Biochemist: The target is Bgt-20383, from the powdery mildew fungus Blumeria graminis, and the binder is a nanobody.

Target: MKIGLSSLTILSSLFLPALGLVGYYCGSDTITSDMTDNAIGESMRVAREKPDGYLQNLPINAQIEFQIQFNSRQEPGNTFWVTHNKRGDLRSVYYISQGHKSDCPNKSLEIYSQGSFFE

Starting design: QVQLQESGGGLVQAGGSLRLSCAASGNTDSINTMGWYRQAPGKEREFVAGISWSGSTNYADSVKGRFTISRDNAKNTVYLQMNSLKPEDTAVYYCAVEKNLGVLGPGAYDYWGQGTQVTVSS

Here is the predicted structure of the unmutated complex.
């Protein structure tokens, strides 16, 4: 639901739900929390399907990387990734462009706060 | 089915260097993390280093700064450059790979090589 926050005060705008506007800036692309949640869910499904108690046997501090299923139109060939722990908690988001790995900062509350969208 | 062939082991003096290689063959689709473990006589197998498909590296504390892991994805080959070797590094070194999942660091890898002996003399 995209609402214009029509009942906004200055304090209310800081705490009003910016519903569904959680994102990671990956170069010219934005990866949403729905996309990271889906990637982690698939990663955990794969891990649970491995034999012999695979997840139980991982170290307590284990991390797993998994590719996000997303094809950039702006930057074809970029790949997008999450890392998560053995419980499925998100640890990082990053992308690879032309062989170079870069972190994707979380700026979810800032995605649509750029002046162009408020003007 | 993935077959792993290690090479590059041998006898070296303390302070010396060796480079291990491990080539994966067979059904290499979806190989992600490749890594190295080692096992000295009478000891449990321990993690040495790992590298994911995306290039994320992990090292055991005992080898950080001395060992470097790298990979060539086109050749499905992982390398371990071992510098400043110590007698404590003497072990059989095993290559290991994980398919479909990018475990970062220690894990229960899907396929294992037969091992290559590294012996570091005083």
């Amino acid at each position: 639901m995209k609402i214009g926050l029509s009942s906004l005060t200055i304090l209310s705008s800081l705490f009003l739900p910016a519903l569904g506007l959680v994102g990671y800036y990956c170069g010219s692309d934005t990866i949403t929390s729905d996309m990271t949640d889906n990637a982690i869910g698939e990663s955990m499904r794969v891990a649970r399907e491995k034999p012999d108690g695979y997840l139980q046997n991982l170290p307590i501090n284990a991390q797993i990387e998994f590719q996000i299923q997303f094809n950039s139109r702006q930057e074809p060939g970029n790949t997008f990734w999450v890392t998560h722990n053995k419980r499925g908690d998100l640890r990082s988001v990053y992308y690879i462009s032309q062989g170079h790995k870069s972190d994707c900062p979380n700026k979810s509350l800032e995605i649509y706060s750029q002046g162009s969208f408020f003007e | 089915q993935v077959q792993l062939q290690e090479s590059g082991g041998g006898l070296v003096q303390a302070g010396g260097s060796l480079r291990l290689s491990c080539a994966a063959s067979g059904n290499t689709d979806s190989i992600n993390t490749m890594g190295w473990y080692r096992q000295a006589p009478g000891k449990e197998r321990e993690f040495v280093a790992g590298i994911s498909w995306s290039g994320s590296t992990n090292y055991a504390d005992s080898v950080k700064g001395r060992f470097t892991i790298s990979r060539d994805n086109a050749k499905n080959t992982v390398y371990l450059q071992m510098n400043s070797l110590k007698p404590e590094d003497t072990a059989v070194y095993y290559c290991a790979v994980e398919k479909n999942l990018g475990v970062l660091g220690p894990g229960a890898y899907d396929y294992w090589g037969q091992g290559t002996q590294v012996t570091v003399s005083s």

How does the nanobody sit on the target?

Structural biologist: All structures and outcomes here are computed predictions, plausible but unverified by experiment. Numbering runs sequentially along each chain, without an antibody scheme.

CDR3 makes most of the contacts. Its L101 nestles among target S43, V46, A47, K50, Y54, I64 and F66, between helices and a strand. Binder G102 and L104 hydrogen-bond backbone to backbone with target E65 and Q63, while binder E98 and D110 form salt bridges with target K50. In CDR2, W53 lies against target W81, and nearby serines hydrogen-bond to target E65, Y94 and K101.

Biochemist: What does P106->R do in the binder's CDR3?

Structural biologist: It ranks far below the starting design. The proline rests against P59 in a target loop, whereas the arginine mutant cannot be placed reliably on the target. A flexible, charged residue may sacrifice both that contact and the loop shape that proline imposes.

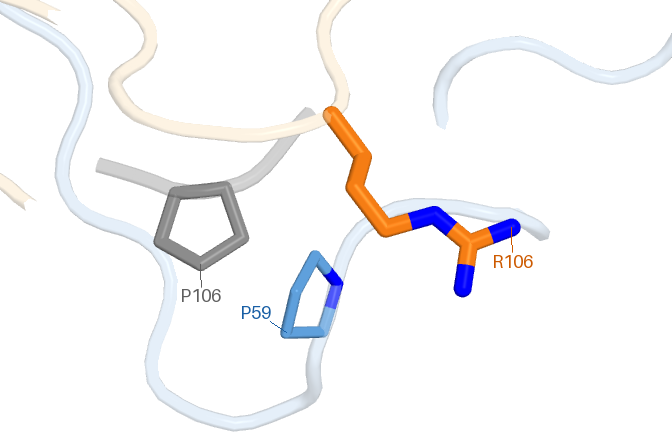
P106->R beside target P59, with the old side chain in gray, the new one in orange and the target in blue. Only one of the repeated predictions is pictured each time, with dashes for its possible hydrogen bonds; the description keeps to bonds found in a majority of the models.

Biochemist: And L101->E, in the same loop?

Structural biologist: Predicted affinity decreases sharply. Leucine fills the largely nonpolar pocket around target V46, A47, I64 and F66, and with glutamate no dependable complex emerges. Burying a charge there is probably too costly.

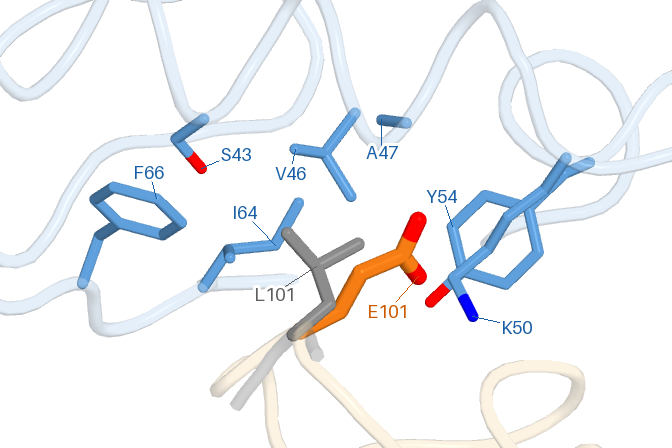
L101->E, laid onto the earlier design's pose, among target S43, V46, A47, K50, Y54, I64 and F66.

Biochemist: How about A108->L, further along CDR3?

Structural biologist: It ranks about the same, so the starting design remains the current lead. Alanine touches target Y54, and leucine also reaches target N57, but the extra contact brings no evident advantage.

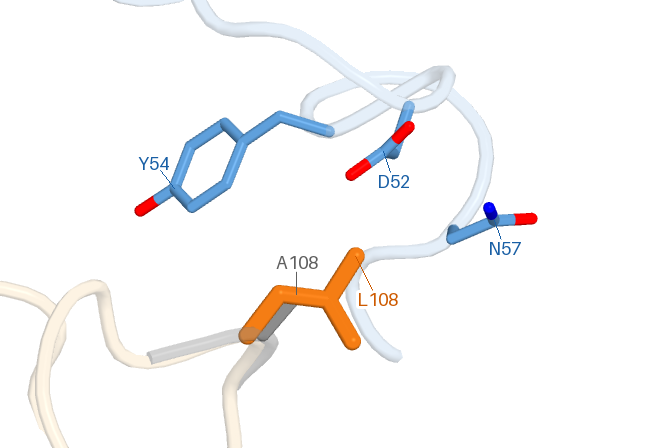
A108->L near target D52, Y54 and N57.

Biochemist: What happens with V103->E, in the middle of CDR3?

Structural biologist: That mutant underperforms badly in silico. Valine only grazes target Y54, L58, Q63 and I64, yet glutamate leaves the binder's position uncertain. These partly nonpolar surroundings may offer a carboxylate little in return for the water it sheds.

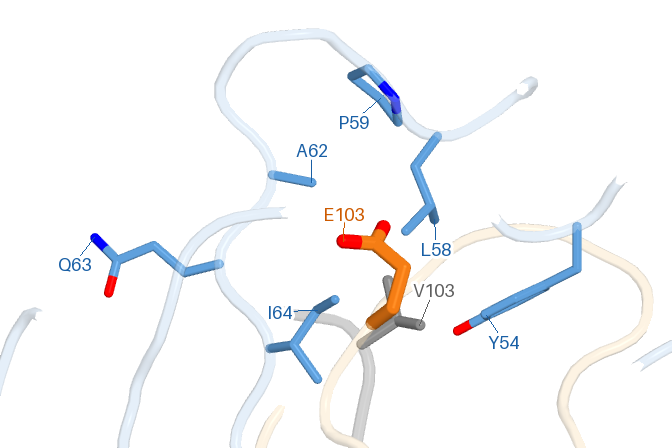
V103->E with target Y54, L58, P59, A62, Q63 and I64.

Biochemist: What if the binder takes L101->W?

Structural biologist: It ranks far lower. Leucine's fit between the target's helices and strand gives way to an unreliable placement. Tryptophan is hydrophobic but much bulkier, so together with the glutamate result, this suggests that the pocket selects for size as well as nonpolar character.

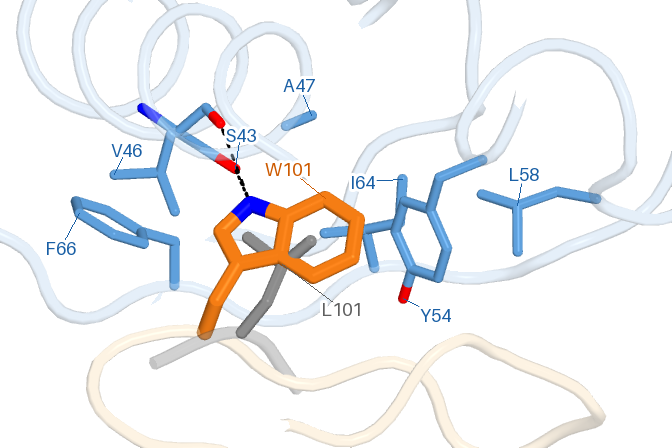
L101->W among target S43, V46, A47, Y54, L58, I64 and F66.

Biochemist: Over in CDR2, how does S54->F fare?

Structural biologist: It scores far below the current lead. Serine hydrogen-bonds to target E65 and Y94 while fitting against target W81 and Y94. The mutant has no convincing docked arrangement, perhaps because phenylalanine lacks the hydroxyl and crowds the strand surface.

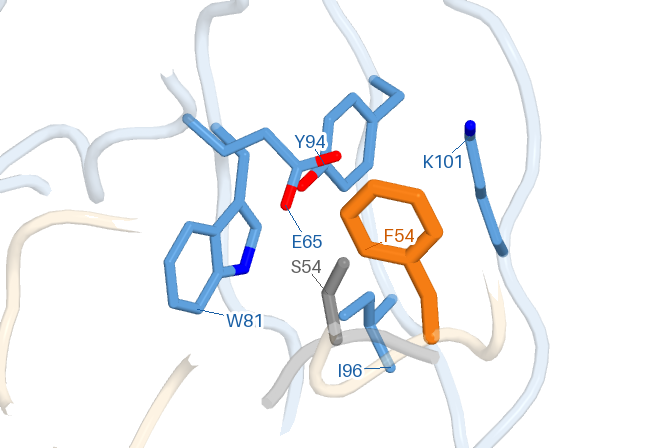
S54->F with target E65, W81, Y94, I96 and K101.

Biochemist: And next door, W53->M?

Structural biologist: This ranks higher and becomes the current lead. Tryptophan lies against target W81, whereas methionine only brushes it and target E65. Binder S54 also stops packing against target Y94. The contacts don't explain the gain, though a slimmer, flexible side chain may be easier to accommodate.

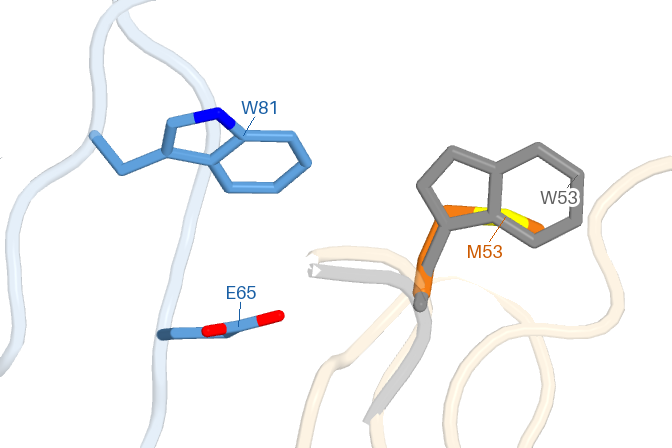
W53->M beside target E65 and W81.

Biochemist: With M53 carried forward, what does E98->W do in CDR3?

Structural biologist: Predicted affinity decreases greatly. Glutamate pairs with the charge of target K50, and both hydrogen-bonds to and leans on target Y54. With tryptophan, the model finds no trustworthy complex. The large ring probably cannot replace those polar interactions.

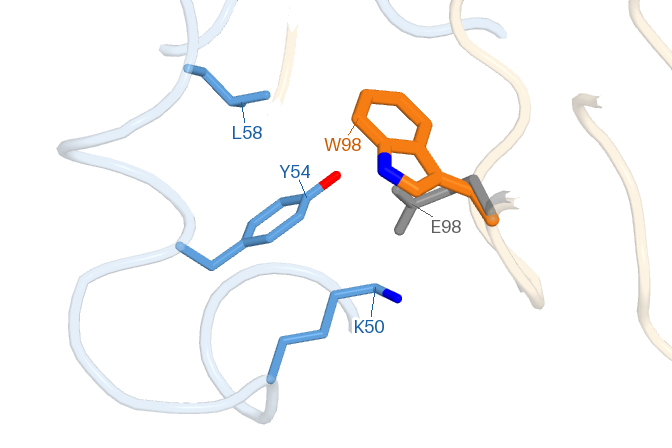
E98->W, laid onto the earlier design's pose, near target K50, Y54 and L58.

Biochemist: What about a small residue there, E98->A?

Structural biologist: It also ranks far worse. Alanine keeps no consistent contact, so this position's bonds to target K50 and Y54 disappear. Elsewhere, binder S54 shifts its packing from target W81 to Y94, binder S52 eases off target E65, and binder V103 settles against target L58. Since a small residue also suffers, the missing polar contacts seem to matter.

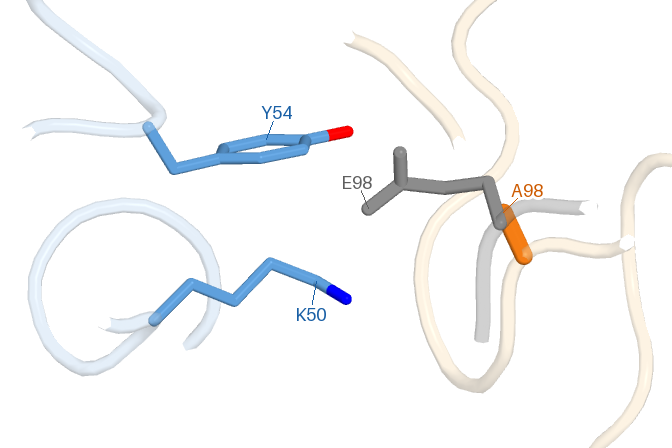
E98->A with target K50 and Y54.

Biochemist: How does P106->Y in CDR3 compare?

Structural biologist: It falls far below the current lead. Proline now only skims target P59, yet the tyrosine mutant has no well-defined placement. With arginine and tyrosine both faring poorly, proline's value may lie mainly in shaping the loop.

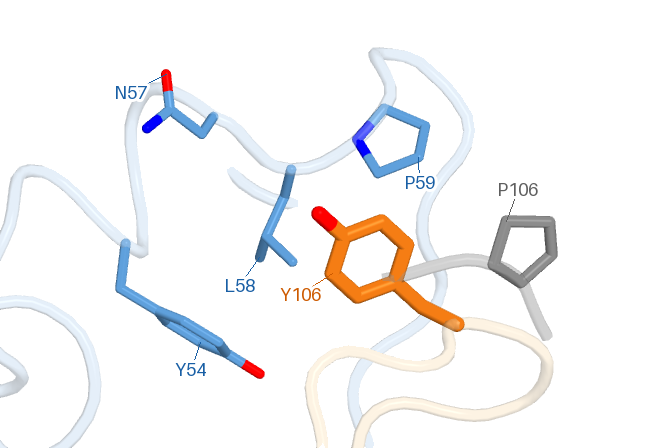
P106->Y near target Y54, N57, L58 and P59.

Biochemist: And K99->R, also in CDR3?

Structural biologist: That ranks lower. The backbone of binder K99 hydrogen-bonds to target K50, whereas arginine makes only a glancing contact there, although binder S54 regains its packing against target Y94. The charge is conserved, so the cost may come from disturbing the backbone bond.

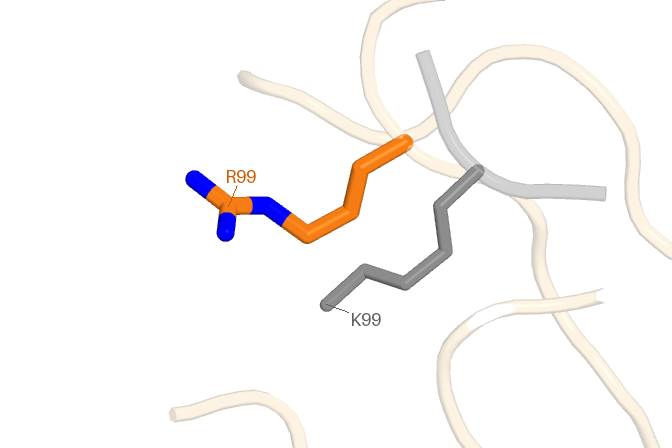
K99->R, with no target residue close enough to be drawn.

Biochemist: Back at binder position 98, what comes of E98->M?

Structural biologist: It underperforms by a wide margin in silico. Methionine merely brushes target K50 and Y54, without glutamate's polar bonds. Binder K99 loses its backbone bond to target K50, and binder S52 and S54 lose packing against target E65 and W81, though binder V103 gains some against target I64. Similar length apparently cannot substitute for a polar tip.

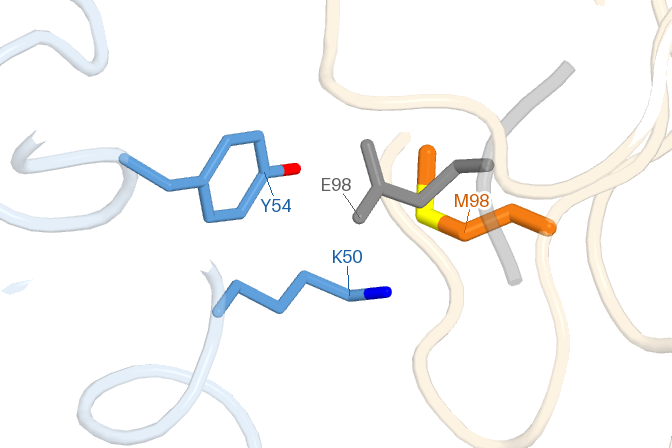
E98->M with target K50 and Y54.

Biochemist: What does A108->L do now that the binder carries M53?

Structural biologist: Here it outperforms the current lead in silico and is kept. Where alanine meets only target Y54, leucine spreads across target Y54, N57 and L58. That broader packing may outweigh the loss of binder S52's packing against target E65 and binder S54's hydrogen bond to target Y94. The same change is neutral alongside binder W53, so its effect seems to depend on context.

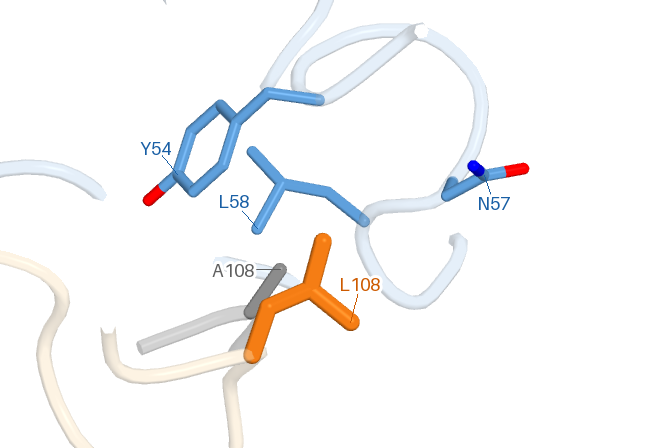
A108->L with target Y54, N57 and L58.

Biochemist: On top of M53 and L108, how does the binder take E98->N?

Structural biologist: Predicted affinity increases, making this the current lead. Asparagine gives up the salt bridge but hydrogen-bonds to both target K50 and Y54. Binder L108 gains a backbone hydrogen bond to target Y54, while binder L101 loses packing against target S43 and F66. Set beside tryptophan, alanine and methionine, albeit in a different background, this suggests that the position needs polar bonding more than a negative charge.

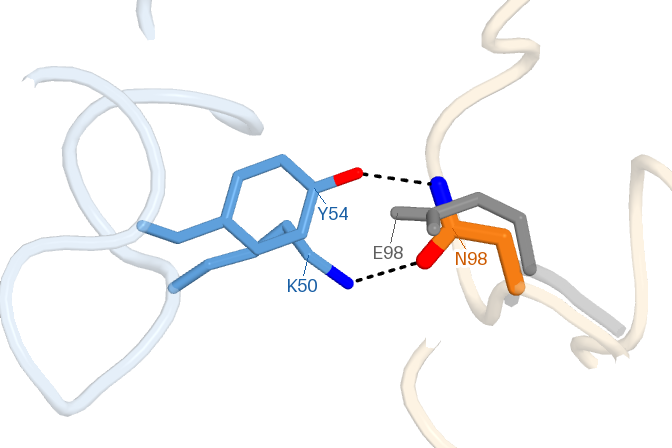
E98->N with target K50 and Y54.

Biochemist: What about L104->I in CDR3?

Structural biologist: It ranks worse, so leucine stays. Isoleucine preserves the backbone bond with target Q63 and the contact with target E65, but no longer packs against Q63. Branching closer to the backbone may fit less well along this strand edge.

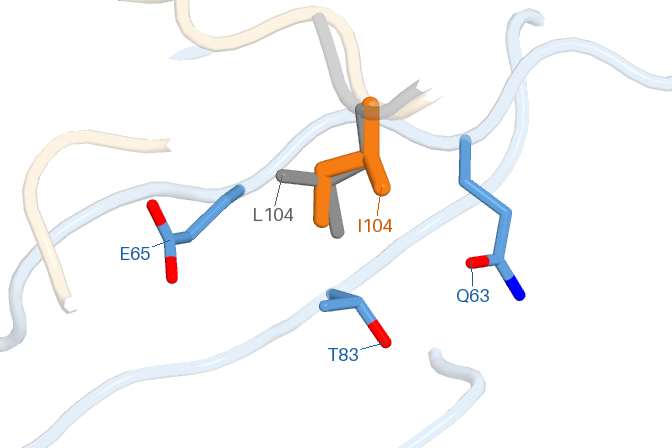
L104->I near target Q63, E65 and T83.

Biochemist: And at its neighbour, V103->I?

Structural biologist: This mutant scores above the current lead and replaces it. Valine by now rests against target Y54, while isoleucine lightly touches target Y54, L58, Q63 and I64. Binder L101 recovers its packing against target S43 and F66 and gives up that against target Y54. The benefit may be indirect: extra nonpolar bulk, without glutamate's charge, could adjust how L101 sits in its pocket.

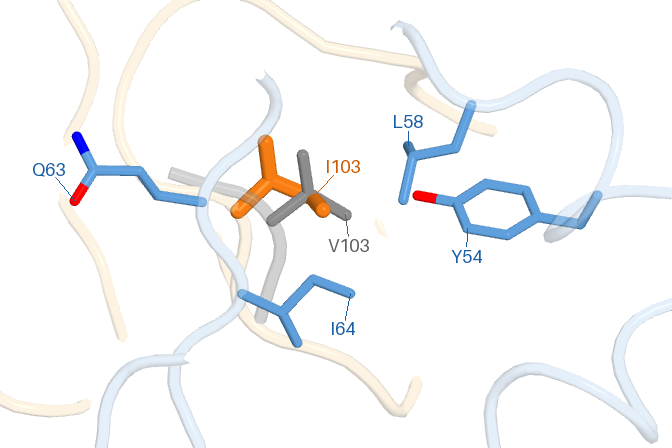
V103->I with target Y54, L58, Q63 and I64.

Biochemist: Which design ranks best overall?

Structural biologist: The one carrying W53->M/E98->N/V103->I/A108->L. It ranks far above the start, and its interface is predicted with confidence.

Final design: QVQLQESGGGLVQAGGSLRLSCAASGNTDSINTMGWYRQAPGKEREFVAGISMSGSTNYADSVKGRFTISRDNAKNTVYLQMNSLKPEDTAVYYCAVNKNLGILGPGLYDYWGQGTQVTVSS

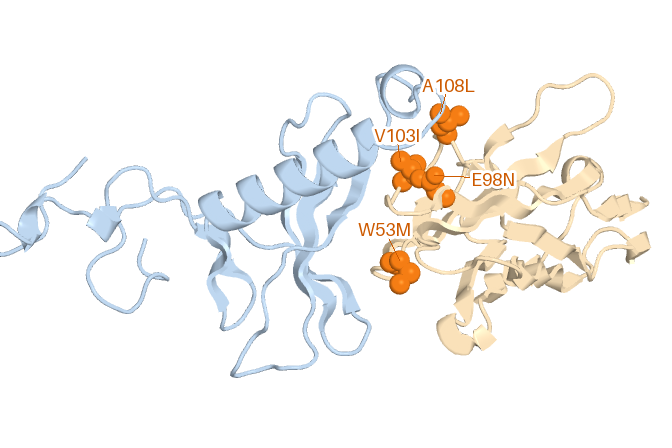
The whole final complex, with the target in pale blue, the binder in pale orange and the side chains that differ from the start as orange spheres.

Biochemist: So what does this target want from a binder?

Structural biologist: The predictions favor a CDR3 anchored by leucine at 101, in the pocket around target V46, A47, I64 and F66, with binder G102 and L104 pairing with the backbone of target E65 and Q63. Binder position 98 does best with a polar side chain that bonds to target K50 and Y54, while binder K99's backbone and D110's charge also engage K50. Isoleucine at 103 and proline at 106 suit the loop, and leucine at 108 covers target Y54 and N57. In CDR2, the predictions prefer methionine at 53 beside target W81, with small serines bonding to target E65.

They argue against glutamate at binder 101 or 103, large aromatics at 54, 98, 101 or 106, arginine at 106, and nonpolar residues at 98. Even the conservative changes K99->R and L104->I lower predicted affinity.